The target is the viral A-type inclusion protein from Nonlabens: MKKTLYLIAIALFTLIACKNDPTPEEVALQIQMESYDLLKSEAMKVHDEIMPKMGVLMELKGELVANENDNELSEIATAAENLKASHDAMMSWMQDYSEKFPYGEPTPETKEALDEKLPILEQEVKEIVQLKDRTMLAIENAQELLKK

The starting binder is a nanobody, numbered sequentially along its chain: QVQLVESGGGLVQPGGSLRLSCAASGFTFSDYFMNWVRQPPGKGLEWVSDINAKGKYSTYADSVEGRFTIIRDNDKKMVYLQMTSLKTEDTAVYYCARGYNEKTGEAFWWWIGYEGQGTQVTVSS

A model of the two together, with the target as the first chain:
């Protein structure tokens, strides 16, 4: 009688708590899902750090062209091209990212989907982090030229 | 609530010109970058141009630079795209979209926020 009630309770618990009863495979899947969510959050964080700079890029490029310095003419042209390239790279990253990771799409819940998507998402995060560094460098260089 | 209404598309021959319009409502228009994006037949969205909130600075995709001009009128809450020297490759549905909000720092991704029906541009001989 107690043994039967215990088995019924275990069966009910496993049916109700299937999502909370982790096997090694379920633990690995949960880690993949958490990694996916963390990478998505990092991509958005870096995106939000770069977006305020889009106006700065446009303004600095306009100022470089308006305030050309005879001693730095080729450096001014290069700096202006780098500001434009940073802006265009941000637009291209957003276009590529949105095709691969549509807004509002839920976190994949299968090992197969996560095995496919995680490496792609890791690459996207790497690219936007590199773009942030490139953008900040382009801004710094343009600001230095305008001080001269 | 938020509405973007595009117009001014049509059929034009290669080398022709069109001016697209976008009427905005339901948000503080003068706080936002505005974008033009397009969707060629059977393809995804392609970024075309943007303009900062004050309308002082603009940037263009390489494929349209020198041919297209983005203009805004904050008093009328309008964005325009003046297109010249049109090519068959410019055939697409054109949308305007919100971008970065200069006042709040909120970043809108233009591919999330296109909310209009678009306007068809067809360049064909």
């Amino acid at each position: 009688m107690k043994k039967t009630l215990y088995l019924i309770a275990i069966a009910l618990f496993t049916l109700i708590a299937c999502k909370n009863d982790p096997t090694p495979e379920e633990v690995a899947l949960q880690i993949q899902m958490e990694s996916y969510d963390l990478l998505k959050s990092e991509a958005m964080k870096v995106h939000d750090e770069i977006m305020p700079k889009m106006g700065v890029l446009m303004e600095l490029k306009g100022e470089l062209v308006a305030n050309e310095n005879d001693n730095e003419l080729s450096e001014i042209a290069t700096a202006a091209e780098n500001l434009k390239a940073s802006h265009d790279a941000m637009m291209s990253w957003m276009q590529d990212y949105s095709e691969k990771f549509p807004y509002g799409e839920p976190t994949p819940e299968t090992k197969e989907a996560l095995d496919e998507k995680l490496p792609i998402l890791e690459q996207e995060v790497k690219e936007i982090v590199q773009l942030k560094d490139r953008t900040m460098l382009a801004i710094e260089n343009a600001q230095e030229l305008l001080k001269k | 609530q938020v509405q973007l209404v595009e117009s001014g598309g049509g059929l034009v021959q290669p080398g022709g010109s069109l001016r697209l319009s976008c009427a905005a409502s339901g948000f503080t228009f003068s706080d936002y970058f505005m974008n033009w994006v397009r969707q060629p037949p059977g393809k995804g969205l392609e970024w075309v141009s943007d303009i900062n909130a004050k309308g002082k600075y603009s940037t263009y995709a390489d494929s349209v630079e020198g041919r297209f001009t983005i203009i805004r009128d904050n008093d009328k809450k309008m964005v325009y795209l003046q297109m010249t020297s049109l090519k068959t490759e410019d055939t697409a549905v054109y949308y305007c979209a919100r971008g970065y909000n200069e006042k709040t720092g909120e970043a809108f991704w233009w591919w999330i926020g296109y909310e209009g029906q678009g306007t068809q541009v067809t360049v064909s001989s």

The site is mostly helical and rich in methionine. Target Met44, Met51, Met54, Met58, Met91 and Met94 offer a nonpolar surface, alongside Lys84, His87 and, on a loop, Tyr103. All structures and effects here come from computation, not experiment.

## Tyr57Lys

Binder Tyr57 lies against target Met58, Glu59 and Gly62. Tyr57Lys reduces predicted binding. Lysine keeps only Met58, suggesting that a flexible chain covers this patch less well than a ring.

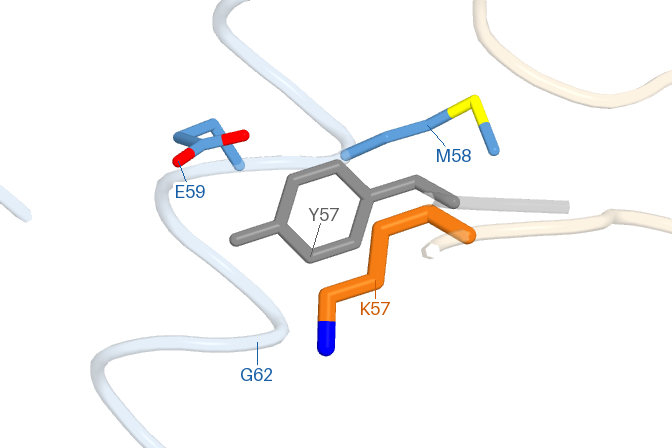
Tyr57Lys, with the old side chain gray, the new one orange, and target Met58, Glu59 and Gly62 blue. Throughout, dashed lines are the polar contacts of just the one model drawn; some don't hold up in repeat predictions, and the text doesn't count them.

## Trp110Gln and Ile112Phe

Binder Trp110 touches target Met91, Met94 and Gln95, while Ile112 meets target Tyr103. With Trp110Gln and Ile112Phe, affinity is expected to stay put. The positions roughly trade partners, which may compensate: glutamine takes Tyr103, and phenylalanine takes target Met94, Gln95 and Ser98.

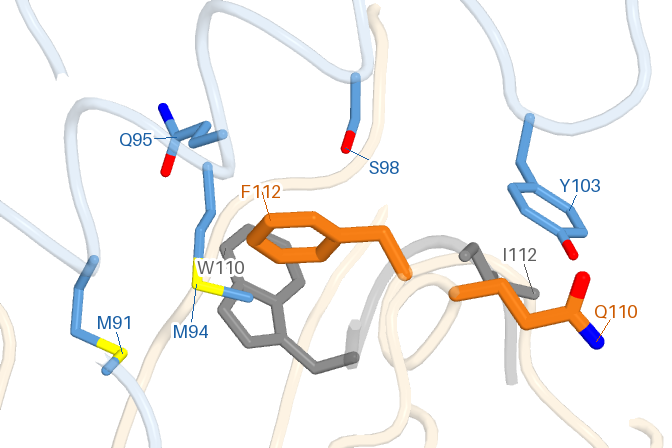
Trp110Gln and Ile112Phe with target Met91, Met94, Gln95, Ser98 and Tyr103.

## Asp50Tyr and Trp110Met

Binder Asp50 hydrogen-bonds to target His87, and Trp110 covers the Met91 patch. The Asp50Tyr, Trp110Met variant is predicted to bind worse than the start. Tyrosine keeps the bond and takes over Met91, but the pose shifts and binder Phe33 loses its contacts. Extra bulk at 50 could be responsible, though neither substitution is isolated.

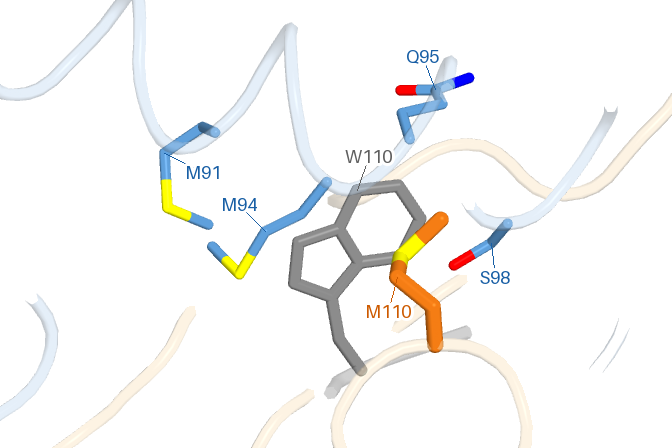
Trp110Met with target Met91, Met94, Gln95 and Ser98.

## Ser58Asp

Binder Ser58 only grazes target Met58. Ser58Asp leaves modelled binding about the same. The aspartate finds no steady partner, so this side chain probably matters little.

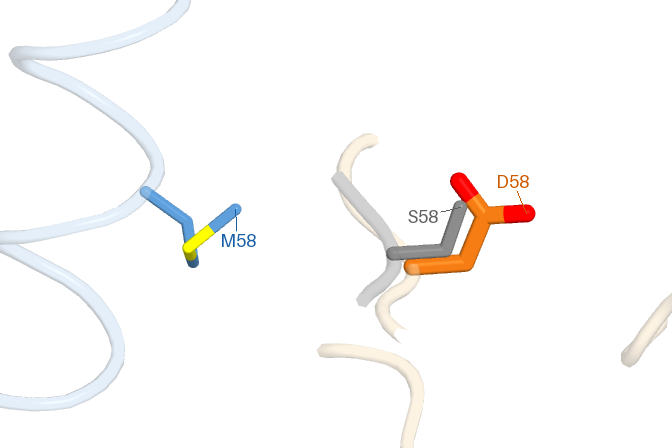
Binder Ser58Asp beside target Met58.

## Tyr100Arg

Binder Tyr100 rests on target Met51 and Pro52. With Tyr100Arg, predicted affinity falls sharply. No reliable pose emerges, so I can only infer that a charge suits this nonpolar patch poorly.

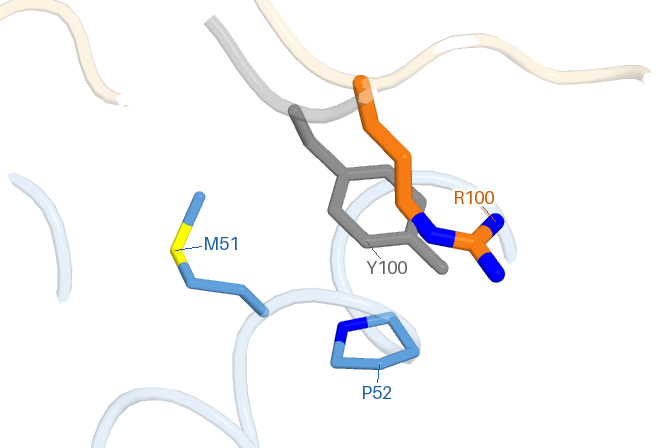
Tyr100Arg with target Met51 and Pro52.

## Phe33Ile and Ala107Val

Binder Phe33 covers target Met54, Gly55 and Met58, and Ala107 touches target Met51. The Phe33Ile, Ala107Val variant is predicted to bind better than the start and becomes the best design so far. Isoleucine merely brushes Gly55, but valine adds target Pro52, and binder Asp50 and Trp111 reach target Met58 and His47, respectively. Either substitution could be improving the fit.

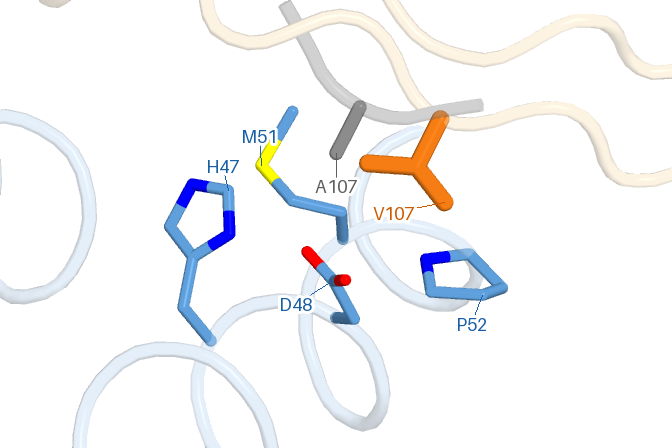
Ala107Val with target His47, Asp48, Met51 and Pro52.

## Asn101Asp

Binder Asn101 has no lasting contact with the target. Asn101Asp does not appreciably alter computed binding and is not kept. Aspartate also lacks a partner, which probably explains the indifference.

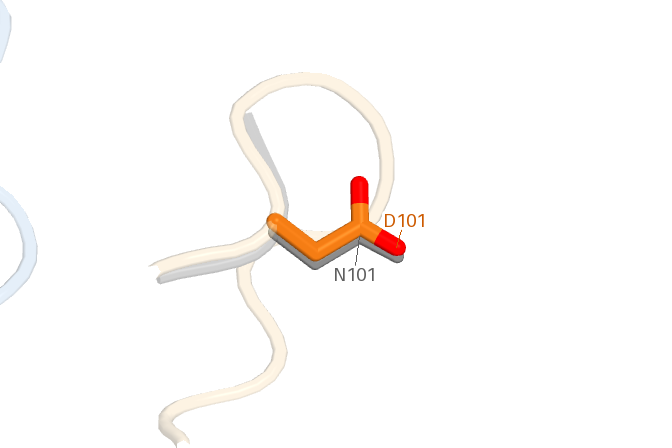
Asn101Asp, with no target residue near enough to draw.

## Thr59Ile and Gly113Gln

Binder Thr59 touches target His87, while Gly113 has no steady contact. With Thr59Ile and Gly113Gln, affinity is expected to increase, and both are carried forward. Isoleucine adds target Met58 and Lys84, the backbone of binder Tyr60 bonds to Lys84, and binder Trp109 gains target Trp93 and Tyr97. Hydrogen bonds to target Gln95 and Asp48 are lost. Glutamine still has no partner, so broader packing at 59 is the likelier cause, though unproven.

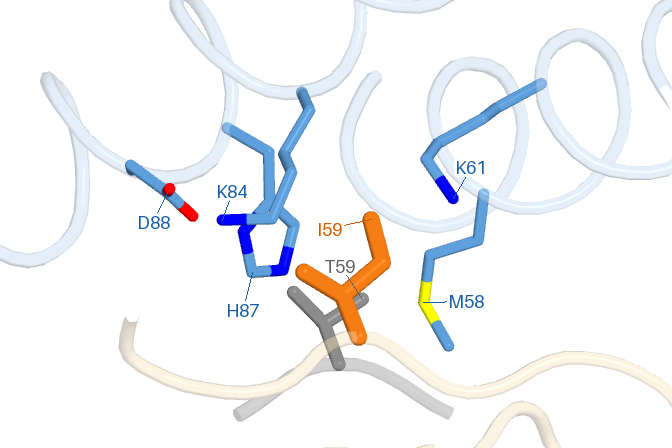
Thr59Ile with target Met58, Lys61, Lys84, His87 and Asp88.

## Ile59Leu

Binder Ile59 now spans target Met58, Lys84 and His87. Against the best design so far, Ile59Leu is predicted to be equivalent, so isoleucine stays. Leucine exchanges Lys84 for target Lys61, suggesting that either branched hydrocarbon serves.

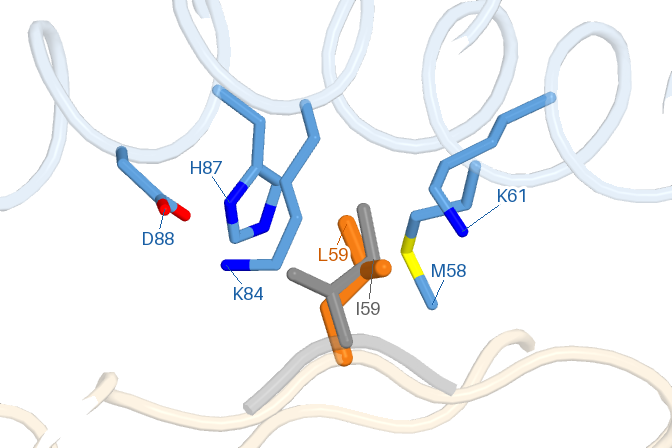
Ile59Leu with target Met58, Lys61, Lys84, His87 and Asp88.

## Trp109Tyr

Binder Trp109 sits against target Met44, His47, Trp93 and Tyr97, hydrogen-bonding to His47. Trp109Tyr makes little difference to predicted binding, and tryptophan stays. Tyrosine touches His47 and bonds to target Asp48, while binder Trp111 picks up Met44 and Tyr97, perhaps covering for the smaller ring.

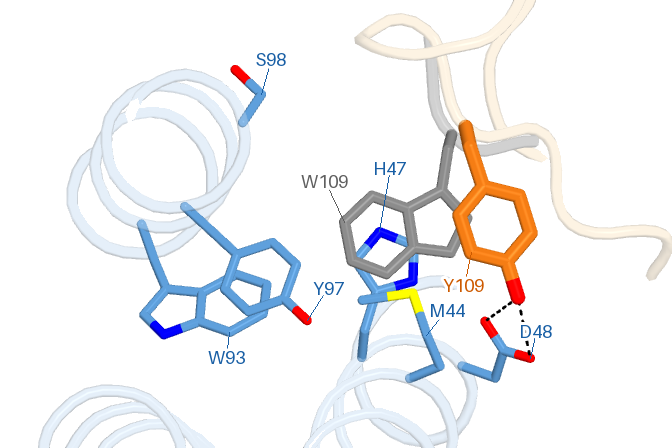
Trp109Tyr with target Met44, His47, Asp48, Trp93 and Tyr97.

## Tyr100Trp and Ile112Val

Binder Tyr100 covers target Met51 and Pro52, and Ile112 touches target Tyr103. With Tyr100Trp and Ile112Val, affinity is expected to decrease. Both keep their partners, but binder Trp109 loses its bond to target His47. The contacts do not say which substitution is responsible.

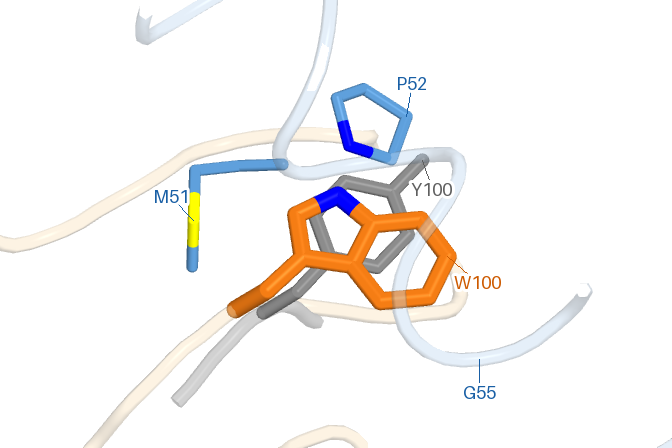
Tyr100Trp with target Met51, Pro52 and Gly55.

## Ile51Val and Tyr100Trp

Here Tyr100Trp comes with Ile51Val, at a binder position that just brushes target Met58. This variant is predicted to bind worse than the best design so far. Local contacts persist, though binder Trp109 loses target Trp93. Tryptophan at 100 is common to both pairs, so I suspect its bulk, although it is never tried alone.

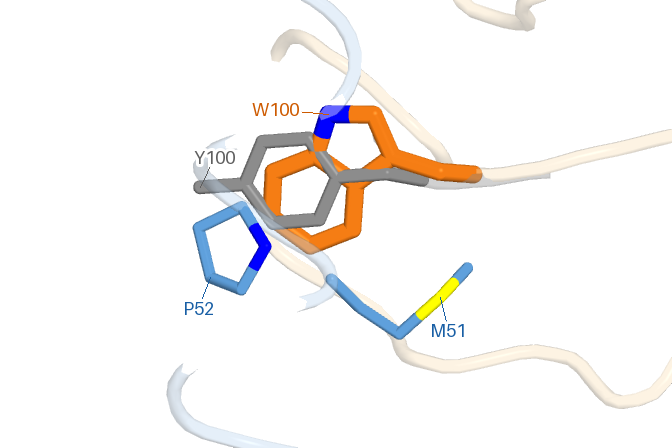
Tyr100Trp with target Met51 and Pro52.

## Tyr100Phe

Tyr100Phe removes the hydroxyl from the binder ring lying on target Met51 and Pro52. Modelled binding is essentially unaltered, and tyrosine stays. Phenylalanine keeps both contacts, so the ring seems to be what counts. Binder Trp109 loses its bond to target His47 here too, apparently at little cost.

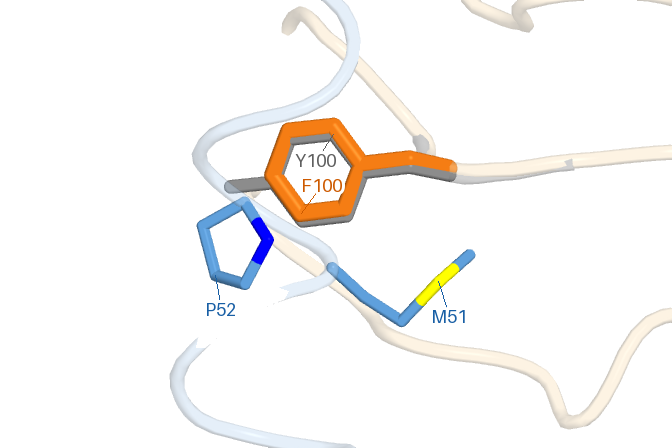
Tyr100Phe with target Met51 and Pro52.

## Tyr57Lys in the current design

Binder Tyr57 still covers target Met58, Glu59 and Gly62. With Tyr57Lys, predicted affinity drops steeply. Lysine retains Met58 and Glu59 but loses Gly62, and binder Trp110 comes off target Met91. A new bond from binder Asn52 to Glu59 does not compensate. In both backgrounds, a flat ring seems better suited to the helix surface exposed at the glycine.

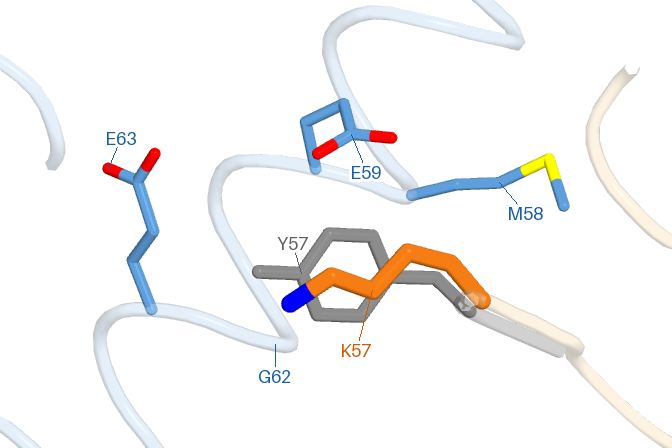
Tyr57Lys with target Met58, Glu59, Gly62 and Glu63.

## Ile112Gly

Binder Ile112 leans on target Tyr103. The Ile112Gly variant is predicted to bind better than the best design so far and replaces it. Glycine makes no steady contact, but binder Tyr57, Trp109 and Trp110 gain target Glu63, Tyr103 and Met51, respectively, while the bond to target His47 goes. Removing the side chain may let the tryptophan loop settle more closely.

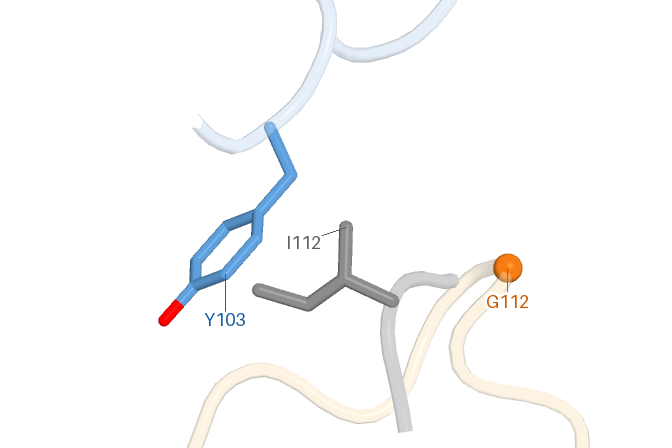
Ile112Gly beside target Tyr103.

## The resulting design

The overall best carries Phe33Ile, Thr59Ile, Ala107Val, Ile112Gly and Gly113Gln. It has a confidently modelled interface and is predicted to bind far better than the start: QVQLVESGGGLVQPGGSLRLSCAASGFTFSDYIMNWVRQPPGKGLEWVSDINAKGKYSIYADSVEGRFTIIRDNDKKMVYLQMTSLKTEDTAVYYCARGYNEKTGEVFWWWGQYEGQGTQVTVSS

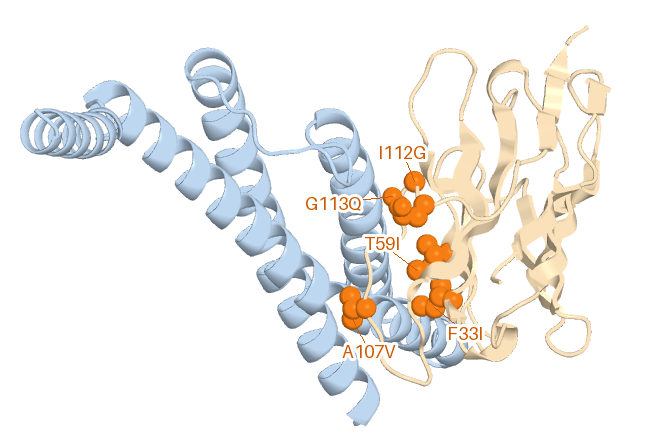
The final complex, target pale blue and binder pale orange, with side chains that differ from the start as orange spheres.

The predictions favor nonpolar and aromatic cover over the target's methionines. That means tyrosine at binder position 57, over target Met58 and Gly62; isoleucine or leucine at 59, against target Met58 and His87; and tyrosine or phenylalanine at 100, sharing target Met51 and Pro52 with binder Val107. Binder tryptophans 109 to 111 cover the surface around target Met94, with tyrosine tolerated at 109 and glycine preferred to isoleucine at 112. Polar links from binder Asp50 to target His87 and binder Asp62 to target Lys84 appear in both the starting and final designs.

The predictions disfavor lysine at 57 and arginine at 100. With less certainty about the individual cause, they also argue against tryptophan at 100 and against combining Asp50Tyr with Trp110Met.